# Mutations at the interface between a nanobody and an EthD domain-containing protein

The target was an EthD domain-containing protein from *Sphingomonas*.

Target sequence: MIVSVLYPNHDGAKFDASYYKAKHAELAKEIWQPERVELIEGQAPGGGAAPFALIAHFHFASPESMGQAMANPRIGELQADVPNFTDITPTIMVGRAL

Starting nanobody, numbered sequentially along the chain: QVQLQESGGGLVQPGGSLRLSCAASGRITGDDIHSWFRQAPGKEREFVAVAIGGGVIIFYADSVQGRFTVSRDDAKNTVYLQMNSLKPEDTAVYYCAISNLLFPNRQGHYWGQGTQVTVSA

All structures and outcomes described here were computed, and none came from a binding measurement.

## CDR3 and the neighbouring CDR1

The first design carried S99Q and was more likely to bind, by the model, so it became the current lead. In the nanobody's CDR3, Ser99 had hydrogen-bonded to the backbone of target Met70, whereas Gln99 also reached the backbone of Ala71 and Asn72. Binder Leu101 replaced Gly108 as a backbone partner of target Gln79, and binder Ile33 loosened against target Met70. The longer amide probably suited the backbone groups exposed where the target helix ended.

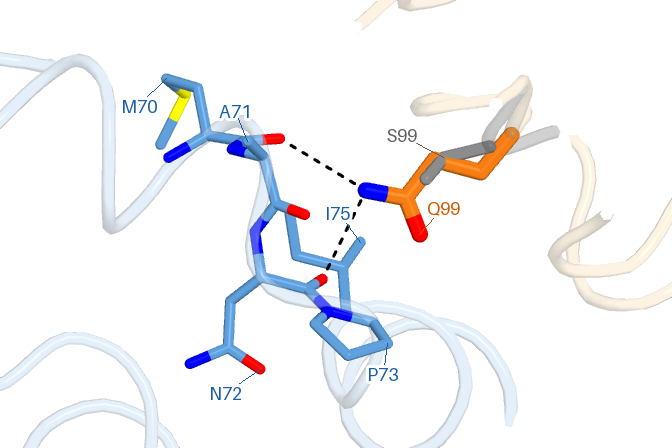
S99Q near target Met70, Ala71 and Asn72, with the old binder laid onto the new pose (old side chain gray, new orange, target blue). Only one of the repeated predictions is pictured each time, with dashes for its possible hydrogen bonds; the text goes by what most predictions agree on, which may be fewer bonds.

F103W left the predicted likelihood of binding about the same and was not kept. In this lead, CDR3 residue Phe103 had no stable contact, and the larger tryptophan only grazed target Gln79.

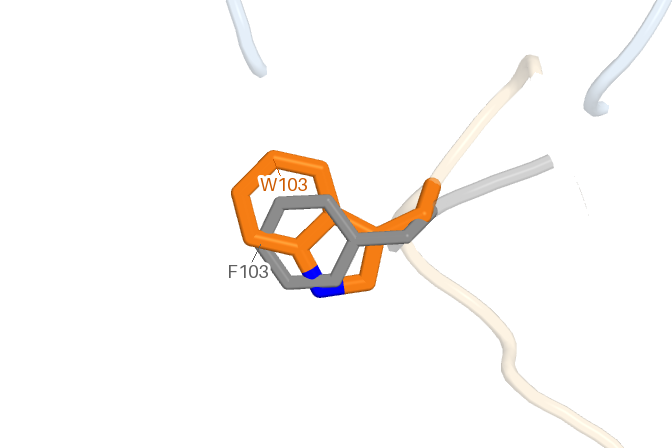
F103W, with no target residue close enough to be drawn.

S35R was expected to hurt greatly. Ser35 of CDR1 had lightly touched target Ala71, and with arginine the nanobody could not be placed reliably. A long, charged side chain probably found neither room nor a partner there.

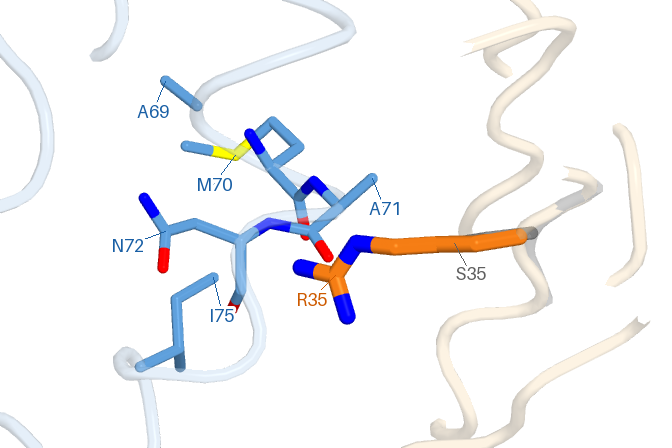
S35R laid onto the earlier pose, near target Met70, Ala71 and Asn72.

Together, S35L, N105F and H109W made binding far less likely, by the model. In the lead, binder Ser35 had brushed target Ala71, binder His109 had rested on target Pro73, and binder Asn105 had lacked a lasting partner. The variant gave no dependable complex, so the fault could not be assigned to one mutation.

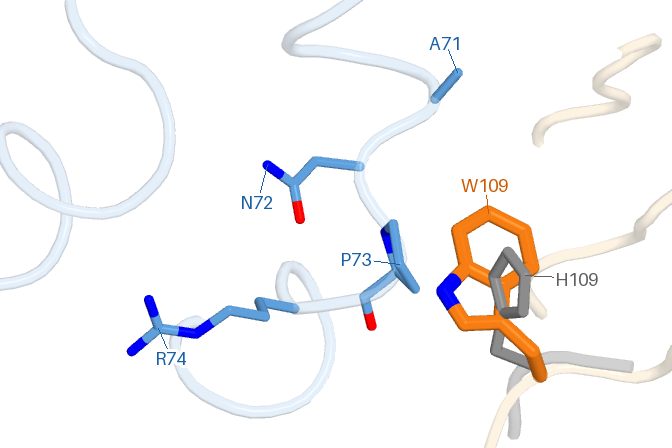
H109W laid onto the earlier pose, near target Ala71, Asn72, Pro73 and Arg74.

H109P was expected to help and was carried forward. Like the histidine, this CDR3 proline lay against target Pro73, so the contacts did not explain the gain. Its compact ring may have fitted that surface better or stiffened the binder's loop.

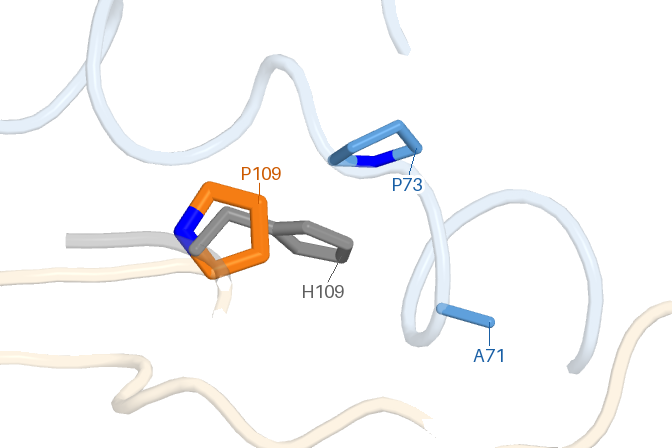
H109P beside target Ala71 and Pro73.

With L101R, the model made binding far less likely. Binder Leu101 had sat against target Ile75 and Ile92 while its backbone bonded to Gln79, and the arginine variant had no trustworthy placement. Burying a charge against these hydrophobic side chains was the probable cost.

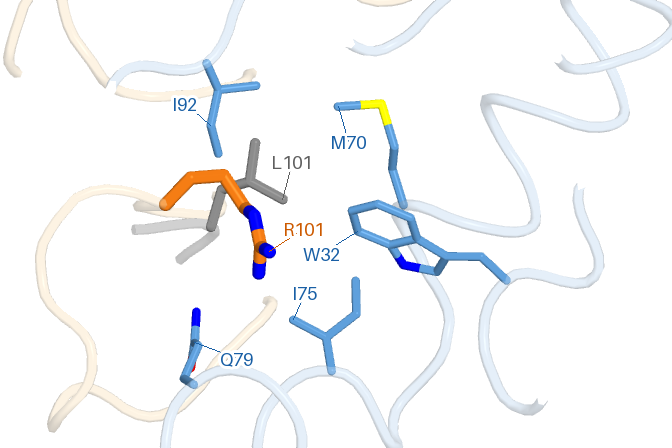
L101R among target Trp32, Ile75, Gln79 and Ile92.

## The surface around target Gln79

N100S raised the predicted likelihood of binding and entered the current lead. This CDR3 position bonded to target Gln79 through its backbone both before and after. Binder Arg106 now leaned on Gln79, while binder Gln99 lost its bond to target Ala71. The smaller side chain may have acted indirectly, letting the loop settle differently.

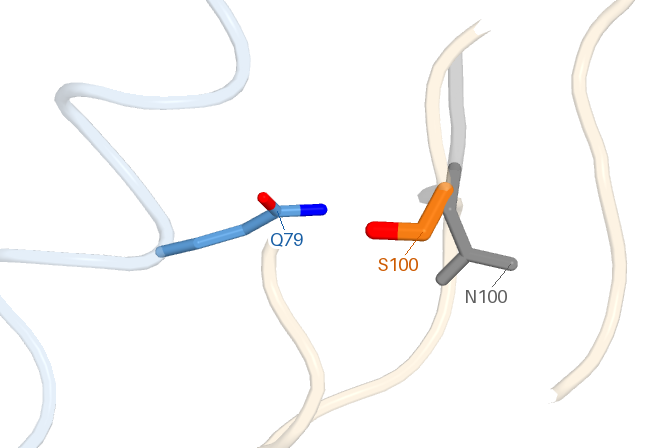
N100S beside target Gln79.

The design combining I33A, F103W and P104T was more likely to bind, by the model, and all three mutations were retained. Binder Phe103 had by now come to rest on target Gln79, Val82 and Pro90, and tryptophan added Leu78. Binder Thr104 pressed on target Thr89, which the proline had only skimmed. In CDR1, Ala33 kept just a faint contact with target Met70.

Nearby, binder Gln99 regained its bond to target Ala71, the backbone of binder Leu102 bonded to target Gln79, and binder Ile52 left target Met70. Either fuller CDR3 packing or less crowding in CDR1 could have accounted for the gain.

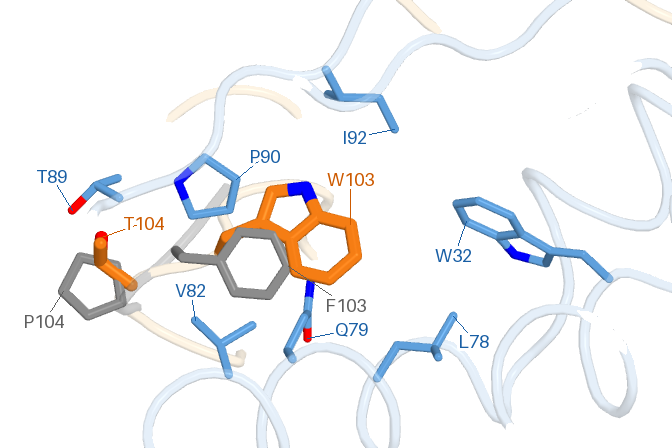
F103W and P104T near target Leu78, Gln79, Val82, Thr89 and Pro90.

I28L, V56R and R106P were jointly expected to help, and this design became the current lead. Binder positions 28 in CDR1 and 56 in CDR2 had no persistent target contact before or after, while Pro106 lay on target Gln79 as the arginine had. Proline may have restrained CDR3, but the contacts offered no explanation and no mutation was tested alone.

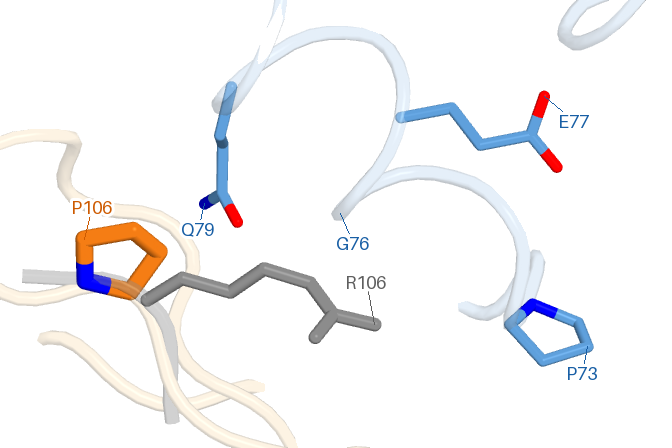
R106P near target Pro73, Gly76, Glu77 and Gln79.

## The surface around target Met70 and Ala71

A33Y left the nanobody far less likely to bind, by the model. Tyrosine at this CDR1 position packed against target Met70, which alanine had scarcely reached. The closer contact brought no benefit, perhaps because the ring crowded the space beside CDR3.

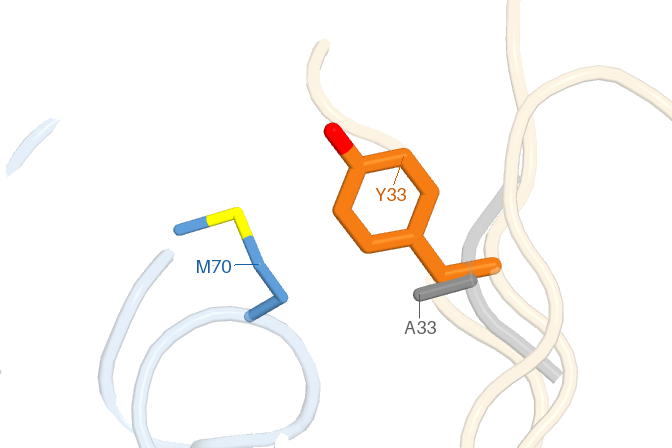
A33Y beside target Met70.

Combining A33Y with Q99T and P109I was also expected to hurt severely. Binder Tyr33 contacted target Met70 and Val94, Thr99 bonded to the backbone of target Met70 instead of Asn72, and Ile109 lay on target Ala71 instead of Pro73. Binder Phe47 and Val50 both lost target Ala71, although Phe47 gained target Glu64 and Leu101 gained target Ile92. Since A33Y alone had been so costly, the effect of the CDR3 mutations remained unclear.

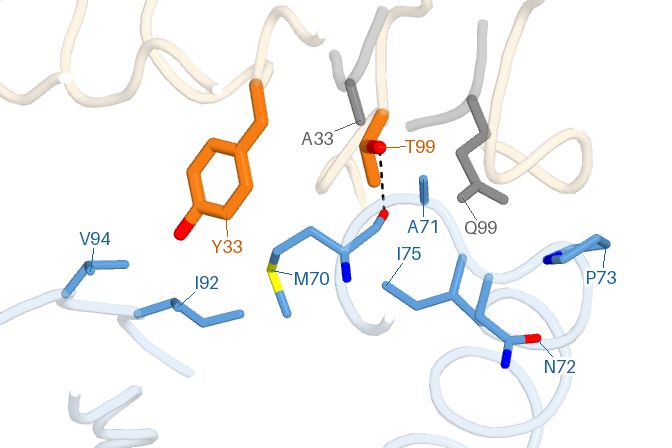
Q99T and A33Y near target Met70, Ala71, Asn72 and Val94.

S35M lowered the modelled likelihood of binding. The methionine made firm contact with target Ala71, and binder Gln99 gained a bond to the backbone of target Met70, while binder Trp103 exchanged target Ile92 for Leu78. As with the earlier mutations at position 35, the result suggested little space for anything much larger than serine.

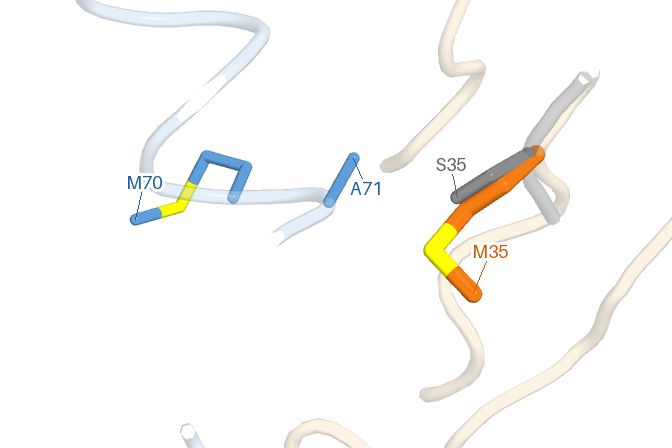
S35M beside target Met70 and Ala71.

## CDR2 and the adjoining loops

Taken together, I52V, L102N and W103F were expected neither to help nor to hurt, and the current lead stood. In CDR2, Ile52 had lain against target Met70 and Val94, whereas valine only brushed Met70. Binder Asn102 preserved the bond to target Gln79, consistent with its being made through the backbone. Binder Phe103 held target Gln79, Val82 and Pro90 but not Ile92, so either aromatic ring appeared adequate.

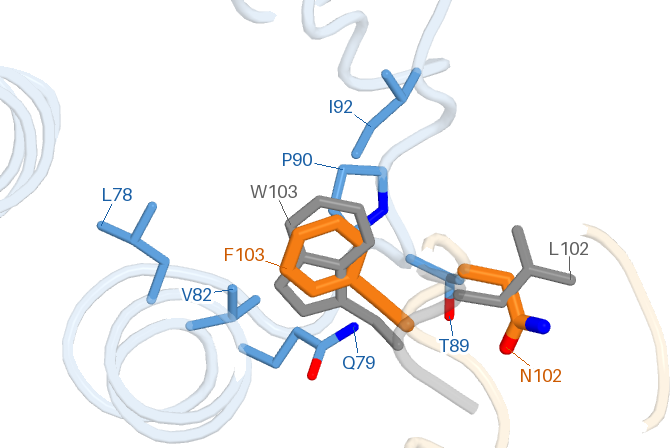
W103F and L102N near target Gln79, Val82, Pro90 and Ile92.

A design with S35L, F59E and L102I was far less likely to bind, by the model. Phe59 of CDR2 had covered target Met1, Pro63, Met66 and Gly67, but glutamate kept only Met1 and Pro63. The nanobody shifted, with Leu35 meeting target Gly67, Ile102 losing the bond to target Gln79, and framework Phe47 sliding from target Gln68 and Ala71 to Pro63 and Glu64. Charge on a nonpolar patch, bulk at position 35 and altered branching at 102 could each have contributed.

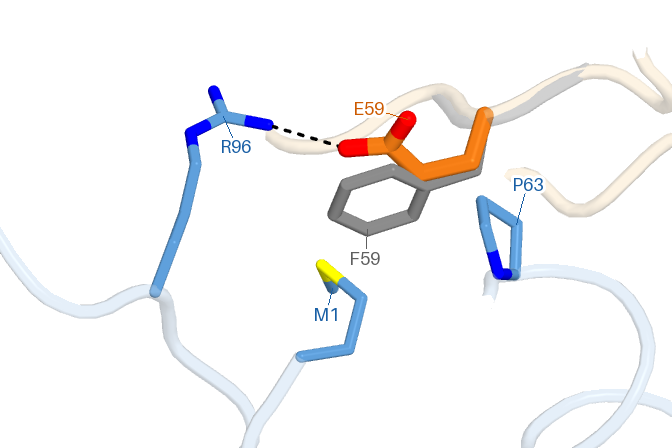
F59E near target Met1, Pro63 and Arg96, with the old binder laid onto the new pose.

A33M was expected to hurt substantially. The CDR1 methionine settled against target Met70, and binder Trp103 gained target Trp32 and Leu78, but binder Leu102 lost its backbone bond to target Gln79. Even a flexible side chain here seemed to disturb CDR3.

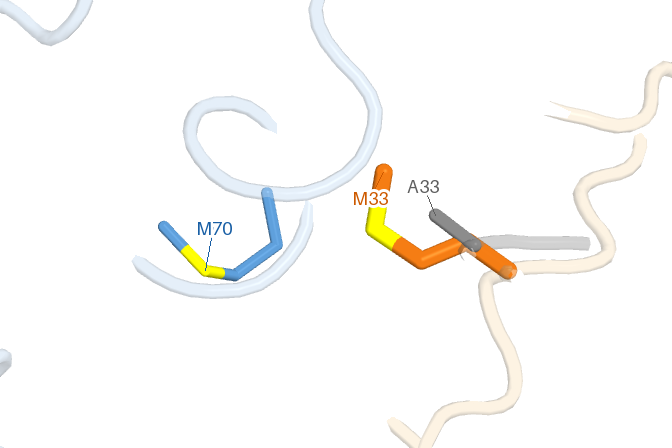
A33M beside target Met70.

With A33V, Q99M and P109F, predicted binding became far less likely. Binder Val33 still hardly met target Met70, and Phe109 lay across target Asn72 and Pro73. Binder Met99 contacted target Ile75 but, lacking the amide, gave up the bond to Asn72. The bond from binder Leu102 to target Gln79 also disappeared. These polar losses were a plausible cause, although the mutations were not separated.

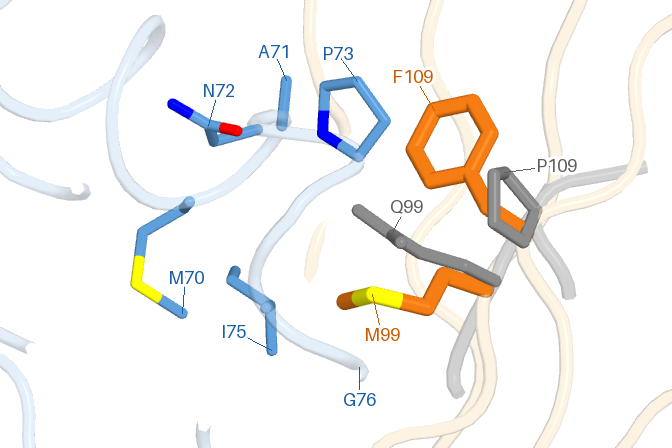
Q99M and P109F near target Asn72, Pro73 and Ile75.

F59Y was about as likely to bind as the current lead, by the model, and was not adopted. Tyrosine covered the same target residues, Met1, Pro63, Met66 and Gly67, and binder Trp103 picked up target Leu78. The ring apparently did the work, with the hydroxyl merely tolerated.

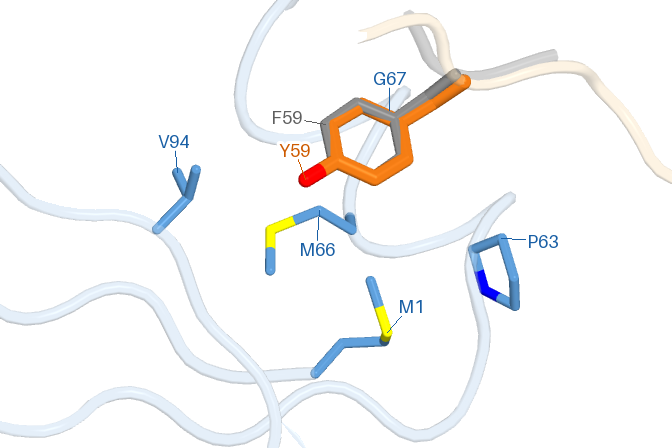
F59Y near target Met1, Pro63, Met66 and Gly67.

A33L sharply reduced the modelled likelihood of binding. The leucine made only glancing contact with target Met70 and Ala71. Binder Trp103 gained target Leu78, but binder Ser100 lost its backbone bond to target Gln79, again suggesting that bulk in CDR1 unsettled CDR3.

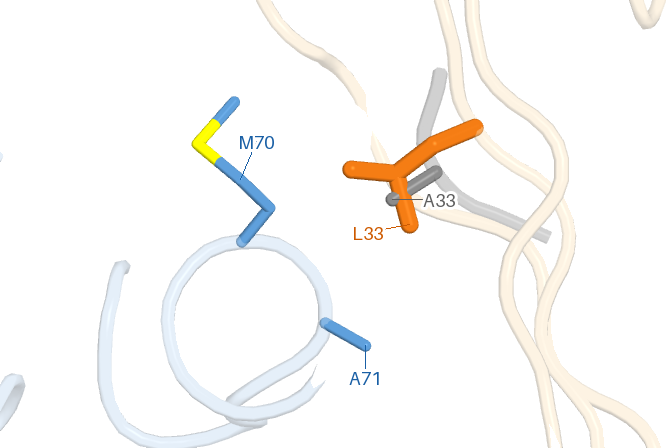
A33L beside target Met70 and Ala71.

## The interface as a whole

The best design carried I28L, I33A, V56R, S99Q, N100S, F103W, P104T, R106P and H109P. By the model, it was far more likely to bind than the starting nanobody, and its interface was predicted with confidence.

Final sequence: QVQLQESGGGLVQPGGSLRLSCAASGRLTGDDAHSWFRQAPGKEREFVAVAIGGGRIIFYADSVQGRFTVSRDDAKNTVYLQMNSLKPEDTAVYYCAIQSLLWTNPQGPYWGQGTQVTVSA

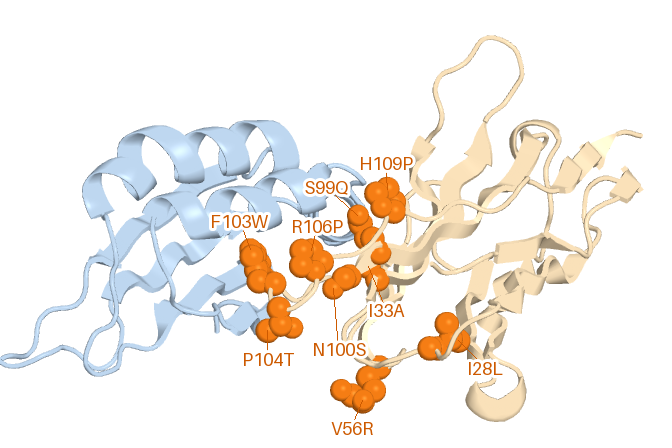
The final complex, with the target pale blue, the binder pale orange and side chains that differ from the start as orange spheres.

The predictions favored a CDR3 that combined hydrogen bonds with nonpolar packing. Glutamine at binder position 99 reached the backbone of target Asn72, while the backbones of Ser100 and Leu102 engaged target Gln79. An aromatic residue at binder position 103 covered target Val82 and Pro90, Thr104 met target Thr89, and prolines at 106 and 109 rested on target Gln79 and Pro73. Outside CDR3, phenylalanine or tyrosine at 59 suited the patch around target Pro63 and Met66, and the hydrophobic binder residues Phe37, Phe47, Val50 and Ile52 lined the same target helix.

The predictions also favored small side chains in CDR1, with alanine at 33 and serine at 35, even when larger ones added contacts. They argued against arginine in place of Leu101 and, less certainly because other mutations were present, against a charge at 59 or loss of the amide at 99.